# Recognition of an HMA domain-containing protein by a minibinder

The target was an HMA domain-containing protein from Actinomycetota.

Target sequence: MSISVEVQVIGMTCGHCVSAVTEEVSGVAGVTGVDVDLAAGRVTITSESGFDLDEVEAAIAEAGYSLA

Starting binder sequence: SNNIEVKLLMFEEDGKVVLPFKVTAFIPEARAKAERIRQIIIDIAREEARGREVEVIPQGEDGRFNIKFGPGMKMTPDVKRILNKIMAAVAQQ

Predicted starting complex, target first:
Amino acid sequence: MSISVEVQVIGMTCGHCVSAVTEEVSGVAGVTGVDVDLAAGRVTITSESGFDLDEVEAAIAEAGYSLA
Amino acid sequence: SNNIEVKLLMFEEDGKVVLPFKVTAFIPEARAKAERIRQIIIDIAREEARGREVEVIPQGEDGRFNIKFGPGMKMTPDVKRILNKIMAAVAQQ
Repeated sequence: MSISVEVQVIGMTCGHCVSAVTEEVSGVAGVTGVDVDLAAGRVTITSESGFDLDEVEAAIAEAGYSLA
Repeated sequence: SNNIEVKLLMFEEDGKVVLPFKVTAFIPEARAKAERIRQIIIDIAREEARGREVEVIPQGEDGRFNIKFGPGMKMTPDVKRILNKIMAAVAQQ
């Protein structure tokens, strides 16, 4: 089973954002995929087992941005 | 190997939070499980709305539906709580 969650992220304005967000969010337990749409300011997070959005929020903050 | 997909896209409509879901069974044998997952999502959304109105709006015949909440639902704290519960329950299916 595949679970996919799309969230809005504030402050992503450059290409370096994609790498930072991808690295941090990929480290969250249960996350198997991360896709960043910089133009839309959206991040799509894929998992088979689920994940904790509190941990995703913390990962986005570590990358320097904010969950909307 | 992935017989079922659950997708969530977030947006607001008229100042109300809308959670669009797509629950797709890729093989006929998975249809009953996909229906159970859809019902679990709806049940959790109603419980976690904490007295707010909840409207379930089908979006065609391909497993898409929207859950629209009455006023007062906050995008980050409320939606995060609801989605965490939904993911935990769905992962046990």

All structures and binding outcomes here were computed, not measured.

## The paired strand and the second helix

The first trial made the binder replacements p.Ile4His and p.Lys80Asn. Ile4, on the first strand, touched target Met1 and Ser2; Lys80, on the second helix, formed salt bridges with target Asp54 and Glu57. Predicted affinity was lower, so the starting design remained the current lead. His4 kept its contacts, but Asn80 offered the acidic pair only hydrogen bonds, suggesting that the charge mattered.

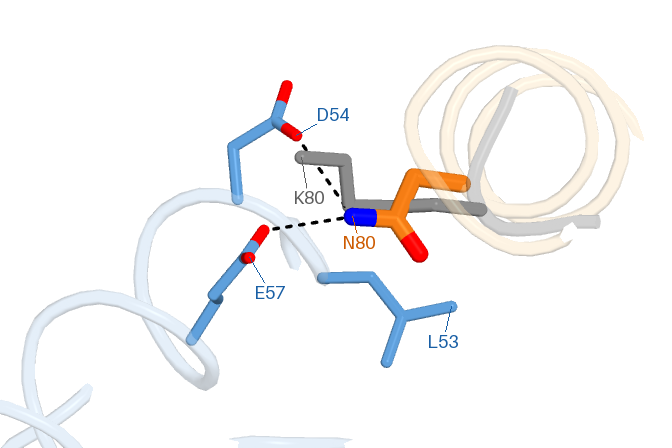
Replacement p.Lys80Asn, with the old side chain gray, the new one orange, and target Leu53, Asp54 and Glu57 blue. Each close-up shows one of several predicted models, with close polar atoms joined by dashes; some don't hold up in repeat predictions, and the text doesn't count them.

Trial 2 combined p.Ile4Leu, beside target Met1, with p.Thr76Val in the second helix, where threonine hydrogen-bonded to the backbone of target Ala68. The variant was predicted to bind better and became the current lead. Leu4 traded packing on target Met1 for a backbone bond to target Ser4, while Val76 rested against Ala68. Either extended pairing or nonpolar packing could have contributed.

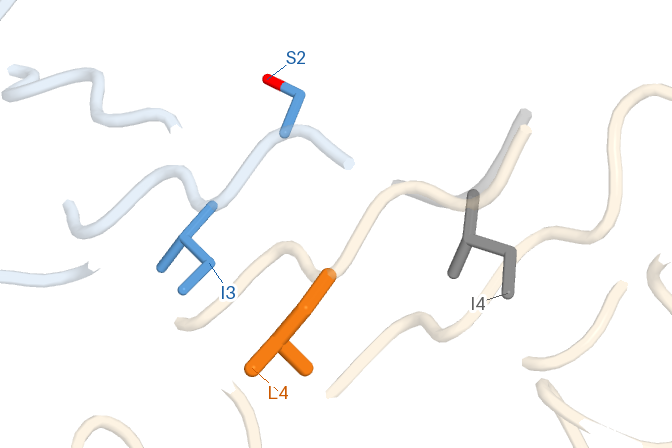
Replacement p.Ile4Leu near target Ser2 and Ile3, with the old binder overlaid on the new pose.

Trial 3 introduced p.Leu9Ser, at a loop residue grazing target Glu6, and p.Val76Leu, against target Ala68. The pair was expected to help binding and was carried forward. Ser9 remained peripheral, whereas Leu76 also reached target Leu67, perhaps burying more nonpolar surface.

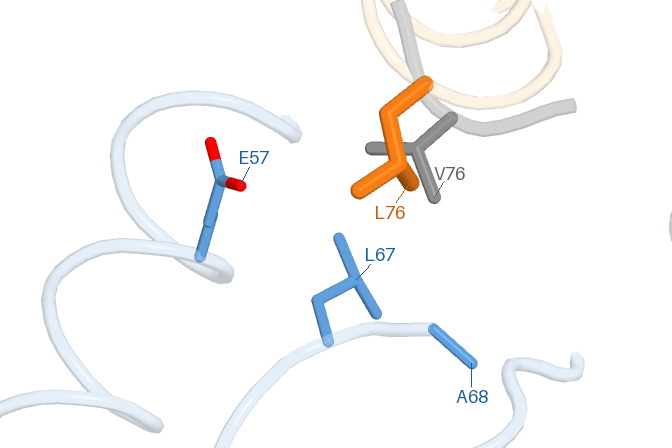
Replacement p.Val76Leu beside target Glu57, Leu67 and Ala68.

## The acidic patch and the strand edge

Trial 4 paired p.Leu4Tyr with p.Asn84Arg. Leu4 now touched target Met1 and Ser2; Asn84, on the second helix, hydrogen-bonded to target Asp52 and the backbone of target Leu53. This was a far poorer predicted binder and was set aside. Tyr4 preserved its contacts, but Arg84 exchanged asparagine's bonds for a salt bridge to target Asp54, apparently a poor substitute for a close polar fit.

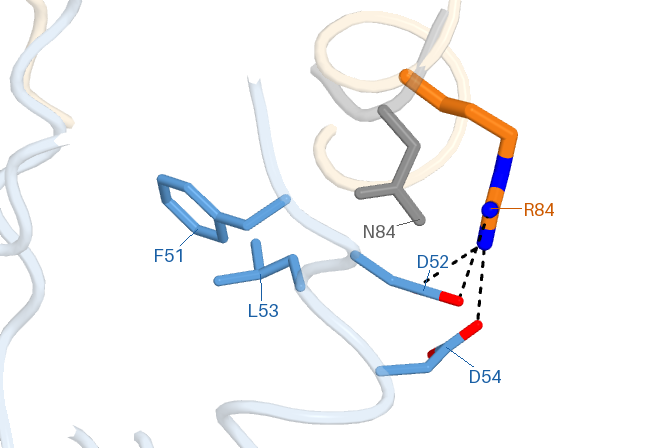
Replacement p.Asn84Arg beside target Asp52, Leu53 and Asp54.

In trial 5, p.Ser9Asn altered a marginal contact with target Glu6, and p.Lys80Arg altered the lysine spanning target Leu53, Asp54 and Glu57. Predicted affinity was much lower, and neither was kept. Asn9 hydrogen-bonded to Glu6, but Arg80 held only Glu57. Positive charge alone seemed insufficient, possibly because arginine's broad tip fitted less well.

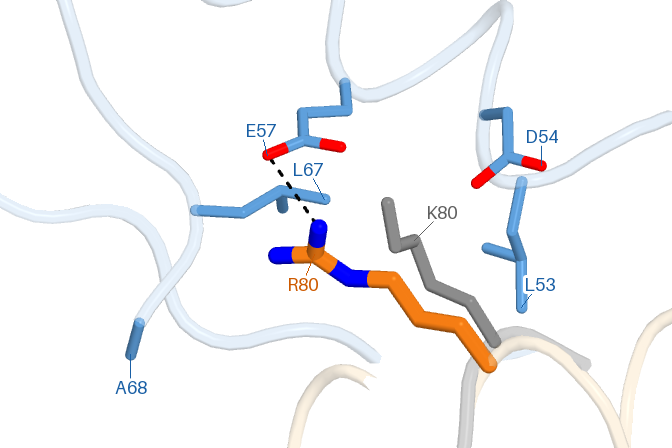
Replacement p.Lys80Arg beside target Leu53, Asp54 and Glu57.

Trial 6 changed the first strand through p.Glu5Asn, p.Val6Ser and p.Leu8Asn. Glu5 brushed target Ser2, while Val6 and Leu8 made backbone bonds along target Ser2, Ser4 and Glu6. The set was predicted to impair binding severely and was dropped. The pose shifted, and none of the new residues held a stable contact. These polar side chains probably supported the strand less well.

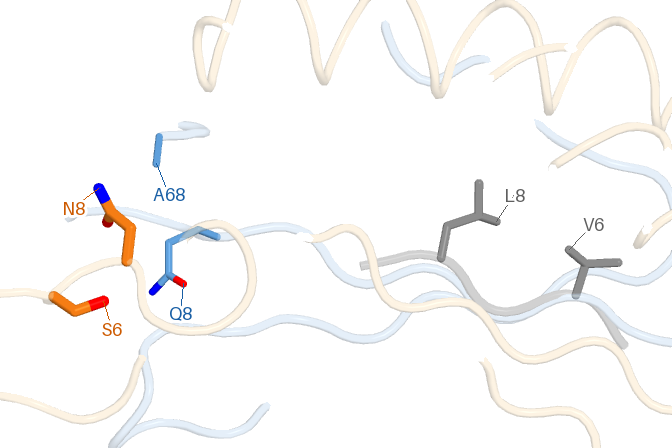
Replacements p.Leu8Asn and p.Val6Ser with target Gln8 and Ala68, the old binder overlaid on the new pose.

Trial 7 brought together p.Ser1Trp, p.Ser9Tyr and p.Asn84Tyr. Ser1 shared a backbone bond with target Met1, Ser9 skimmed target Glu6, and Asn84 bonded to target Asp52 and Leu53. The variant was predicted to bind far worse, leaving the current lead in place. Tyr9 leaned on Glu6, but Trp1 disengaged and Tyr84 merely rested on Asp52. Lost hydrogen bonds were a plausible cause.

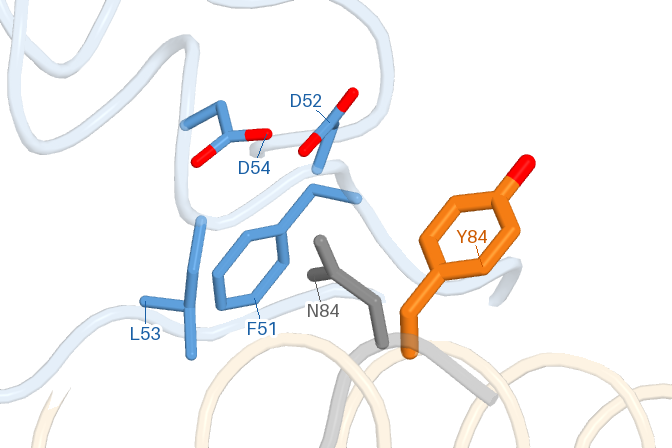
Replacement p.Asn84Tyr beside target Asp52 and Leu53.

Trial 8 tested p.Leu4Phe, next to target Met1 and Ser2, with p.Asn84Ser, at the link to target Asp52 and Leu53. Together they were expected to hurt binding greatly and were discarded. Phe4 retained its contacts; Ser84 kept only the bond to the Leu53 backbone. Serine was probably too short to engage both partners.

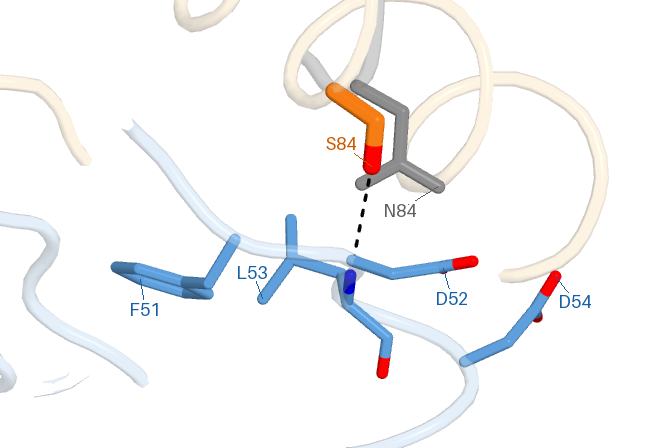
Replacement p.Asn84Ser beside target Asp52 and Leu53.

## The target's termini and the interface rim

Trial 9 comprised p.Ile37Gln, at a first-helix residue grazing target Met1, and p.Leu76Lys, where leucine lay against target Leu67 and Ala68. Predicted affinity was lower, and the current lead stood. Gln37 stayed marginal. Lys76 formed a salt bridge with target Glu57 and still touched Ala68, but bonded to the Leu67 backbone instead of packing there. The polar gains may not have repaid the cost of shedding water.

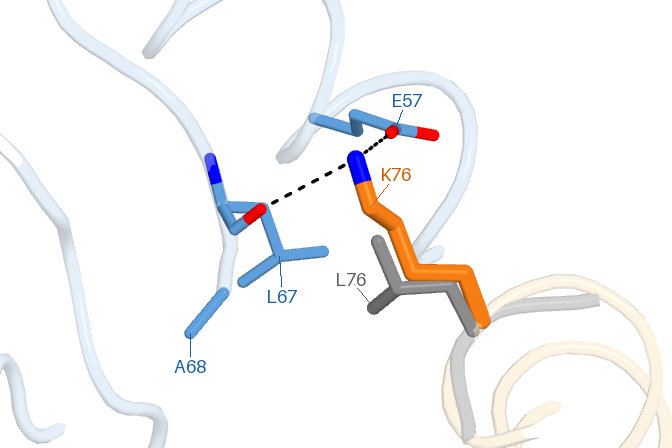
Replacement p.Leu76Lys beside target Glu57, Leu67 and Ala68.

Trial 10 made p.Leu4Ile, p.Met10Ala and p.Leu76Val. Leu4 contacted target Met1 and Ser2, loop residue Met10 brushed target Val5 through Val7, and Leu76 covered target Leu67 and Ala68. This better predicted binder became the current lead. Ile4 and Val76 kept the same partners, and Ala10 only grazed target Glu6. Binder Val6 and Lys80 gained packing on target Ile3 and Leu67, respectively, suggesting a closer fit that no single replacement could claim.

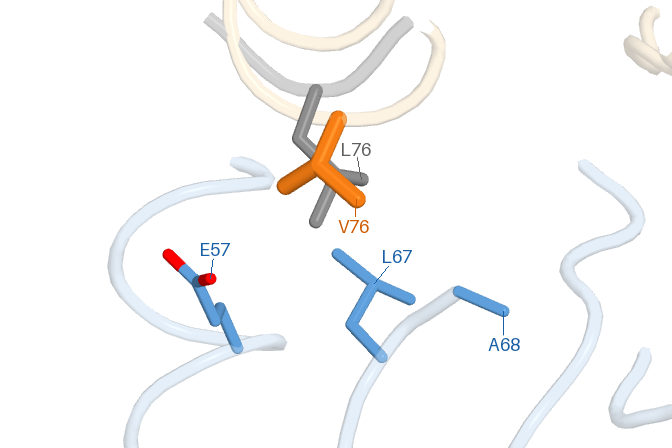
Replacement p.Leu76Val beside target Glu57, Leu67 and Ala68.

Trial 11 placed p.Glu47Arg in the first helix and p.Lys74Val in a loop, both at sites without persistent target contact. Predicted affinity was about the same, and neither was adopted. The new residues also stayed clear of the target, which probably explained the tolerance.

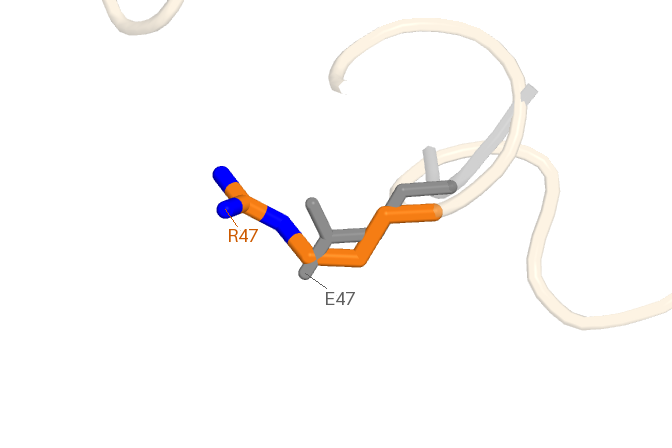
Replacement p.Glu47Arg, with no target residue near enough to draw.

## The helical face and its neighbors

Trial 12 joined p.Glu5Ser and p.Lys7Ser, at strand residues lightly touching target Ser2 and Ser4, with p.Asn84Tyr, at the bonds to target Asp52 and Leu53. The variant was predicted to bind much worse and was not retained. No reliable pose emerged to explain this, although the result matched the other losses of Asn84.

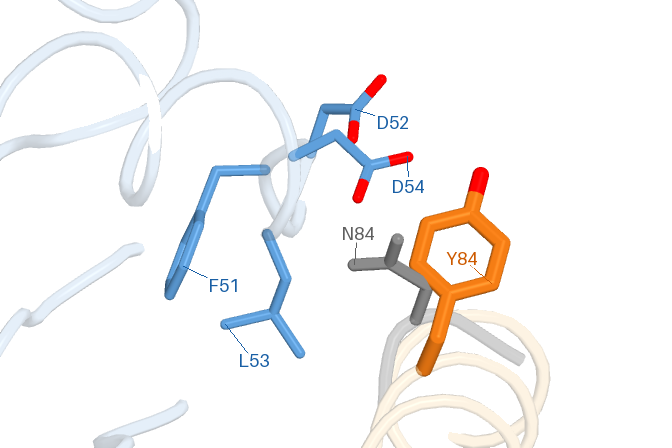
Replacement p.Asn84Tyr with target Phe51, Asp52, Leu53 and Asp54.

In trial 13, p.Ser9Phe and p.Val76Met changed the serine now resting on target Glu6 and the valine against target Leu67 and Ala68. They were predicted to impair binding and were left behind. Phe9 scarcely reached Glu6, Met76 lost Ala68, and binder Lys80 lost Leu67. Despite new hydrogen bonds elsewhere, the larger side chains may have loosened the fit.

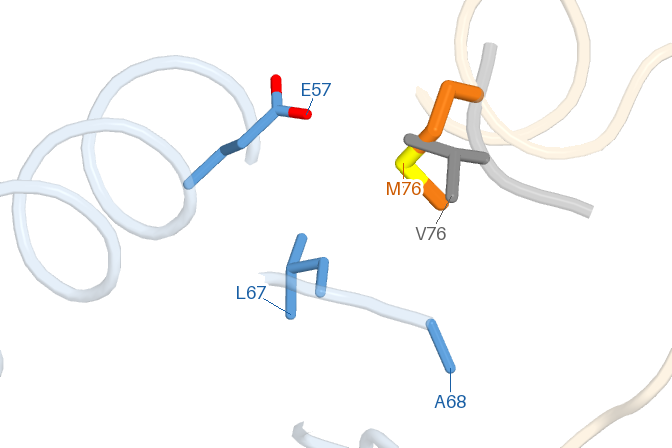
Replacement p.Val76Met beside target Glu57, Leu67 and Ala68.

Trial 14 coupled p.Lys80Arg with p.Met87Tyr on the second helix. Lys80 bridged target Asp54 and Glu57, and Met87 nestled among target Ile3, Val5, Gly50, Phe51 and Leu53. Predicted affinity was far lower, so the current lead remained. The binder could not be placed with confidence. Rigid tyrosine might not suit a nonpolar pocket filled by flexible methionine, but Arg80 could also have been responsible.

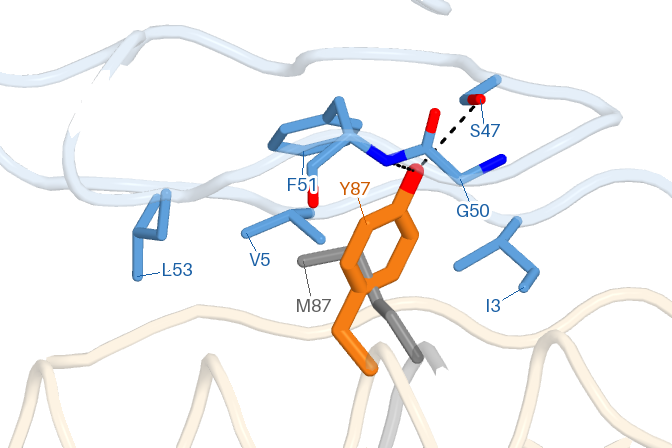
Replacement p.Met87Tyr with target Ile3, Val5, Phe51 and Leu53.

Trial 15 combined p.Ile4Tyr, p.Lys33Ser and p.Val76Leu. Ile4 lay against target Met1, which first-helix Lys33 grazed, and Val76 met target Leu67 and Ala68. The set was expected to hurt binding and was not kept. Ser33 made no lasting contact, and Tyr4 and Leu76 retained their partners, but the packing gained in trial 10 disappeared. Extra bulk may have altered how the binder sat.

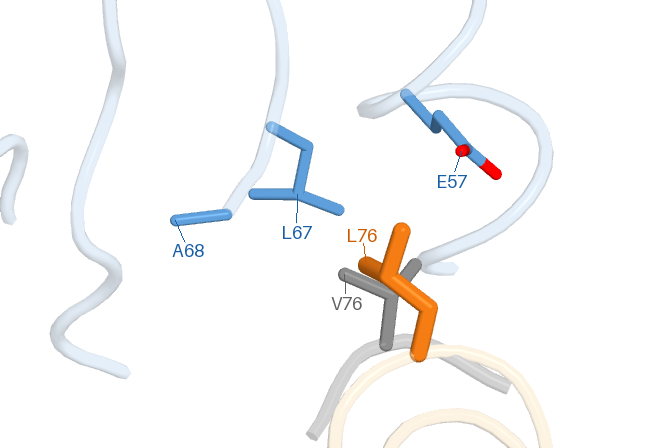
Replacement p.Val76Leu with target Glu57, Leu67 and Ala68.

## The first strand and the loops

Trial 16 introduced p.Leu8His and p.Ala10Lys. Leu8 paired with the backbone of target Ser4 and Glu6 and touched target Val5; Ala10 brushed Glu6. The result was a much poorer predicted binder, and the current lead held. His8 kept only the Ser4 bond, and Lys10 found no stable partner, suggesting that this end of the pairing had frayed.

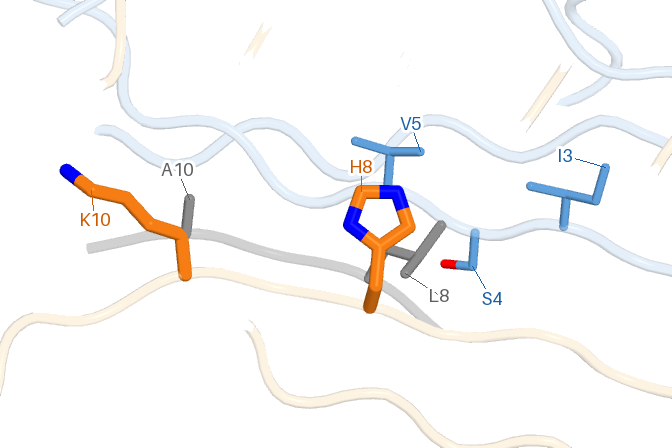
Replacements p.Leu8His and p.Ala10Lys with target Ile3, Ser4 and Val5.

Trial 17 tested p.Val6Asn and p.Met75Trp. Val6 packed against target Met1 and Ile3 and paired with target Ser2 and Ser4, while loop residue Met75 skimmed target Ala68. The replacements were predicted to impair binding sharply and were dropped. The pose was too uncertain to interpret, though losing a nonpolar, strand-favoring valine was a plausible cause.

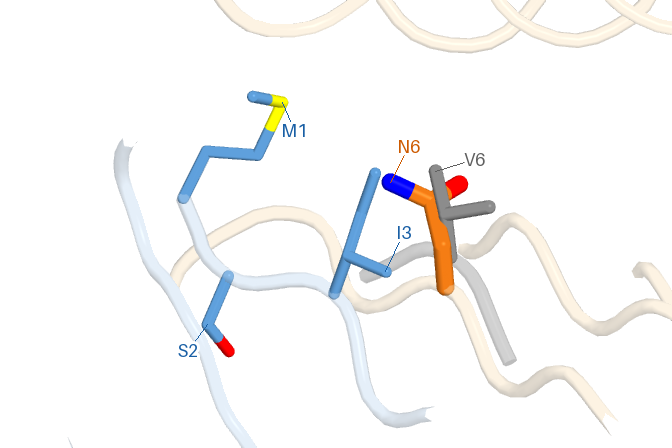
Replacement p.Val6Asn with target Met1, Ser2 and Ile3.

Trial 18 made p.Asp14Gly and p.Gly72Asp at loop sites lacking sustained target contact. Predicted affinity was essentially unchanged, and the current lead was retained. Neither new residue engaged the target, and gains and losses elsewhere may have balanced.

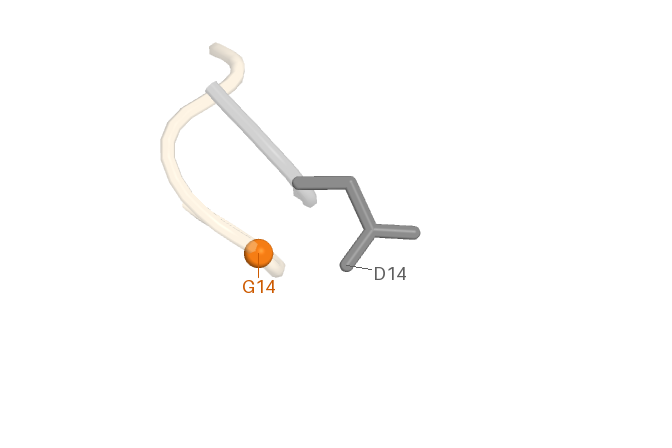
Replacement p.Asp14Gly, with no target residue near enough to draw.

## The whole interface

The best design came from trial 10 and was predicted to bind far better than the start, with a confidently modelled interface. Its net replacements were p.Leu9Ser, p.Met10Ala and p.Thr76Val.

Final binder sequence: SNNIEVKLSAFEEDGKVVLPFKVTAFIPEARAKAERIRQIIIDIAREEARGREVEVIPQGEDGRFNIKFGPGMKMVPDVKRILNKIMAAVAQQ

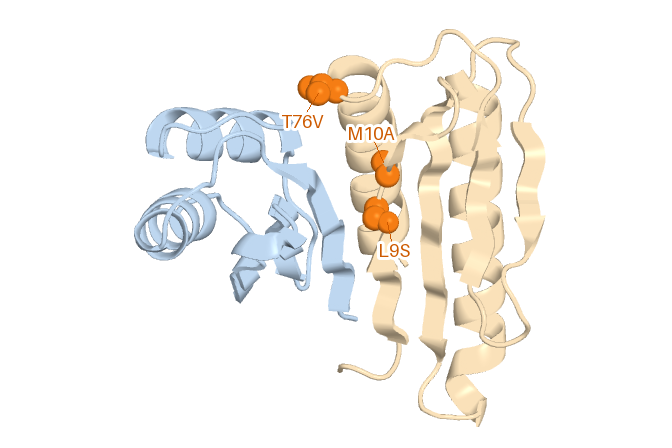
The final complex, with the target pale blue, the binder pale orange and side chains differing from the start as orange spheres.

The predictions favored a binder strand paired with target Ser2, Ser4 and Glu6, carrying aliphatic side chains: isoleucine or leucine at 4, valine at 6 and leucine at 8. Small residues at 9 and 10 accompanied predicted gains. On the second helix, the predictions favored valine or leucine at 76 against target Leu67 and Ala68, lysine at 80 bridging target Asp54 and Glu57, asparagine at 84 bonding to target Asp52 and Leu53, and methionine at 87 in the nonpolar pocket.

They disfavored polar residues at binder positions 6 and 8, aromatic rings at 4, 9 and 87, lysine or methionine at 76, and every tested departure from Lys80 or Asn84. Because replacements always came in groups, each of these preferences remained an inference.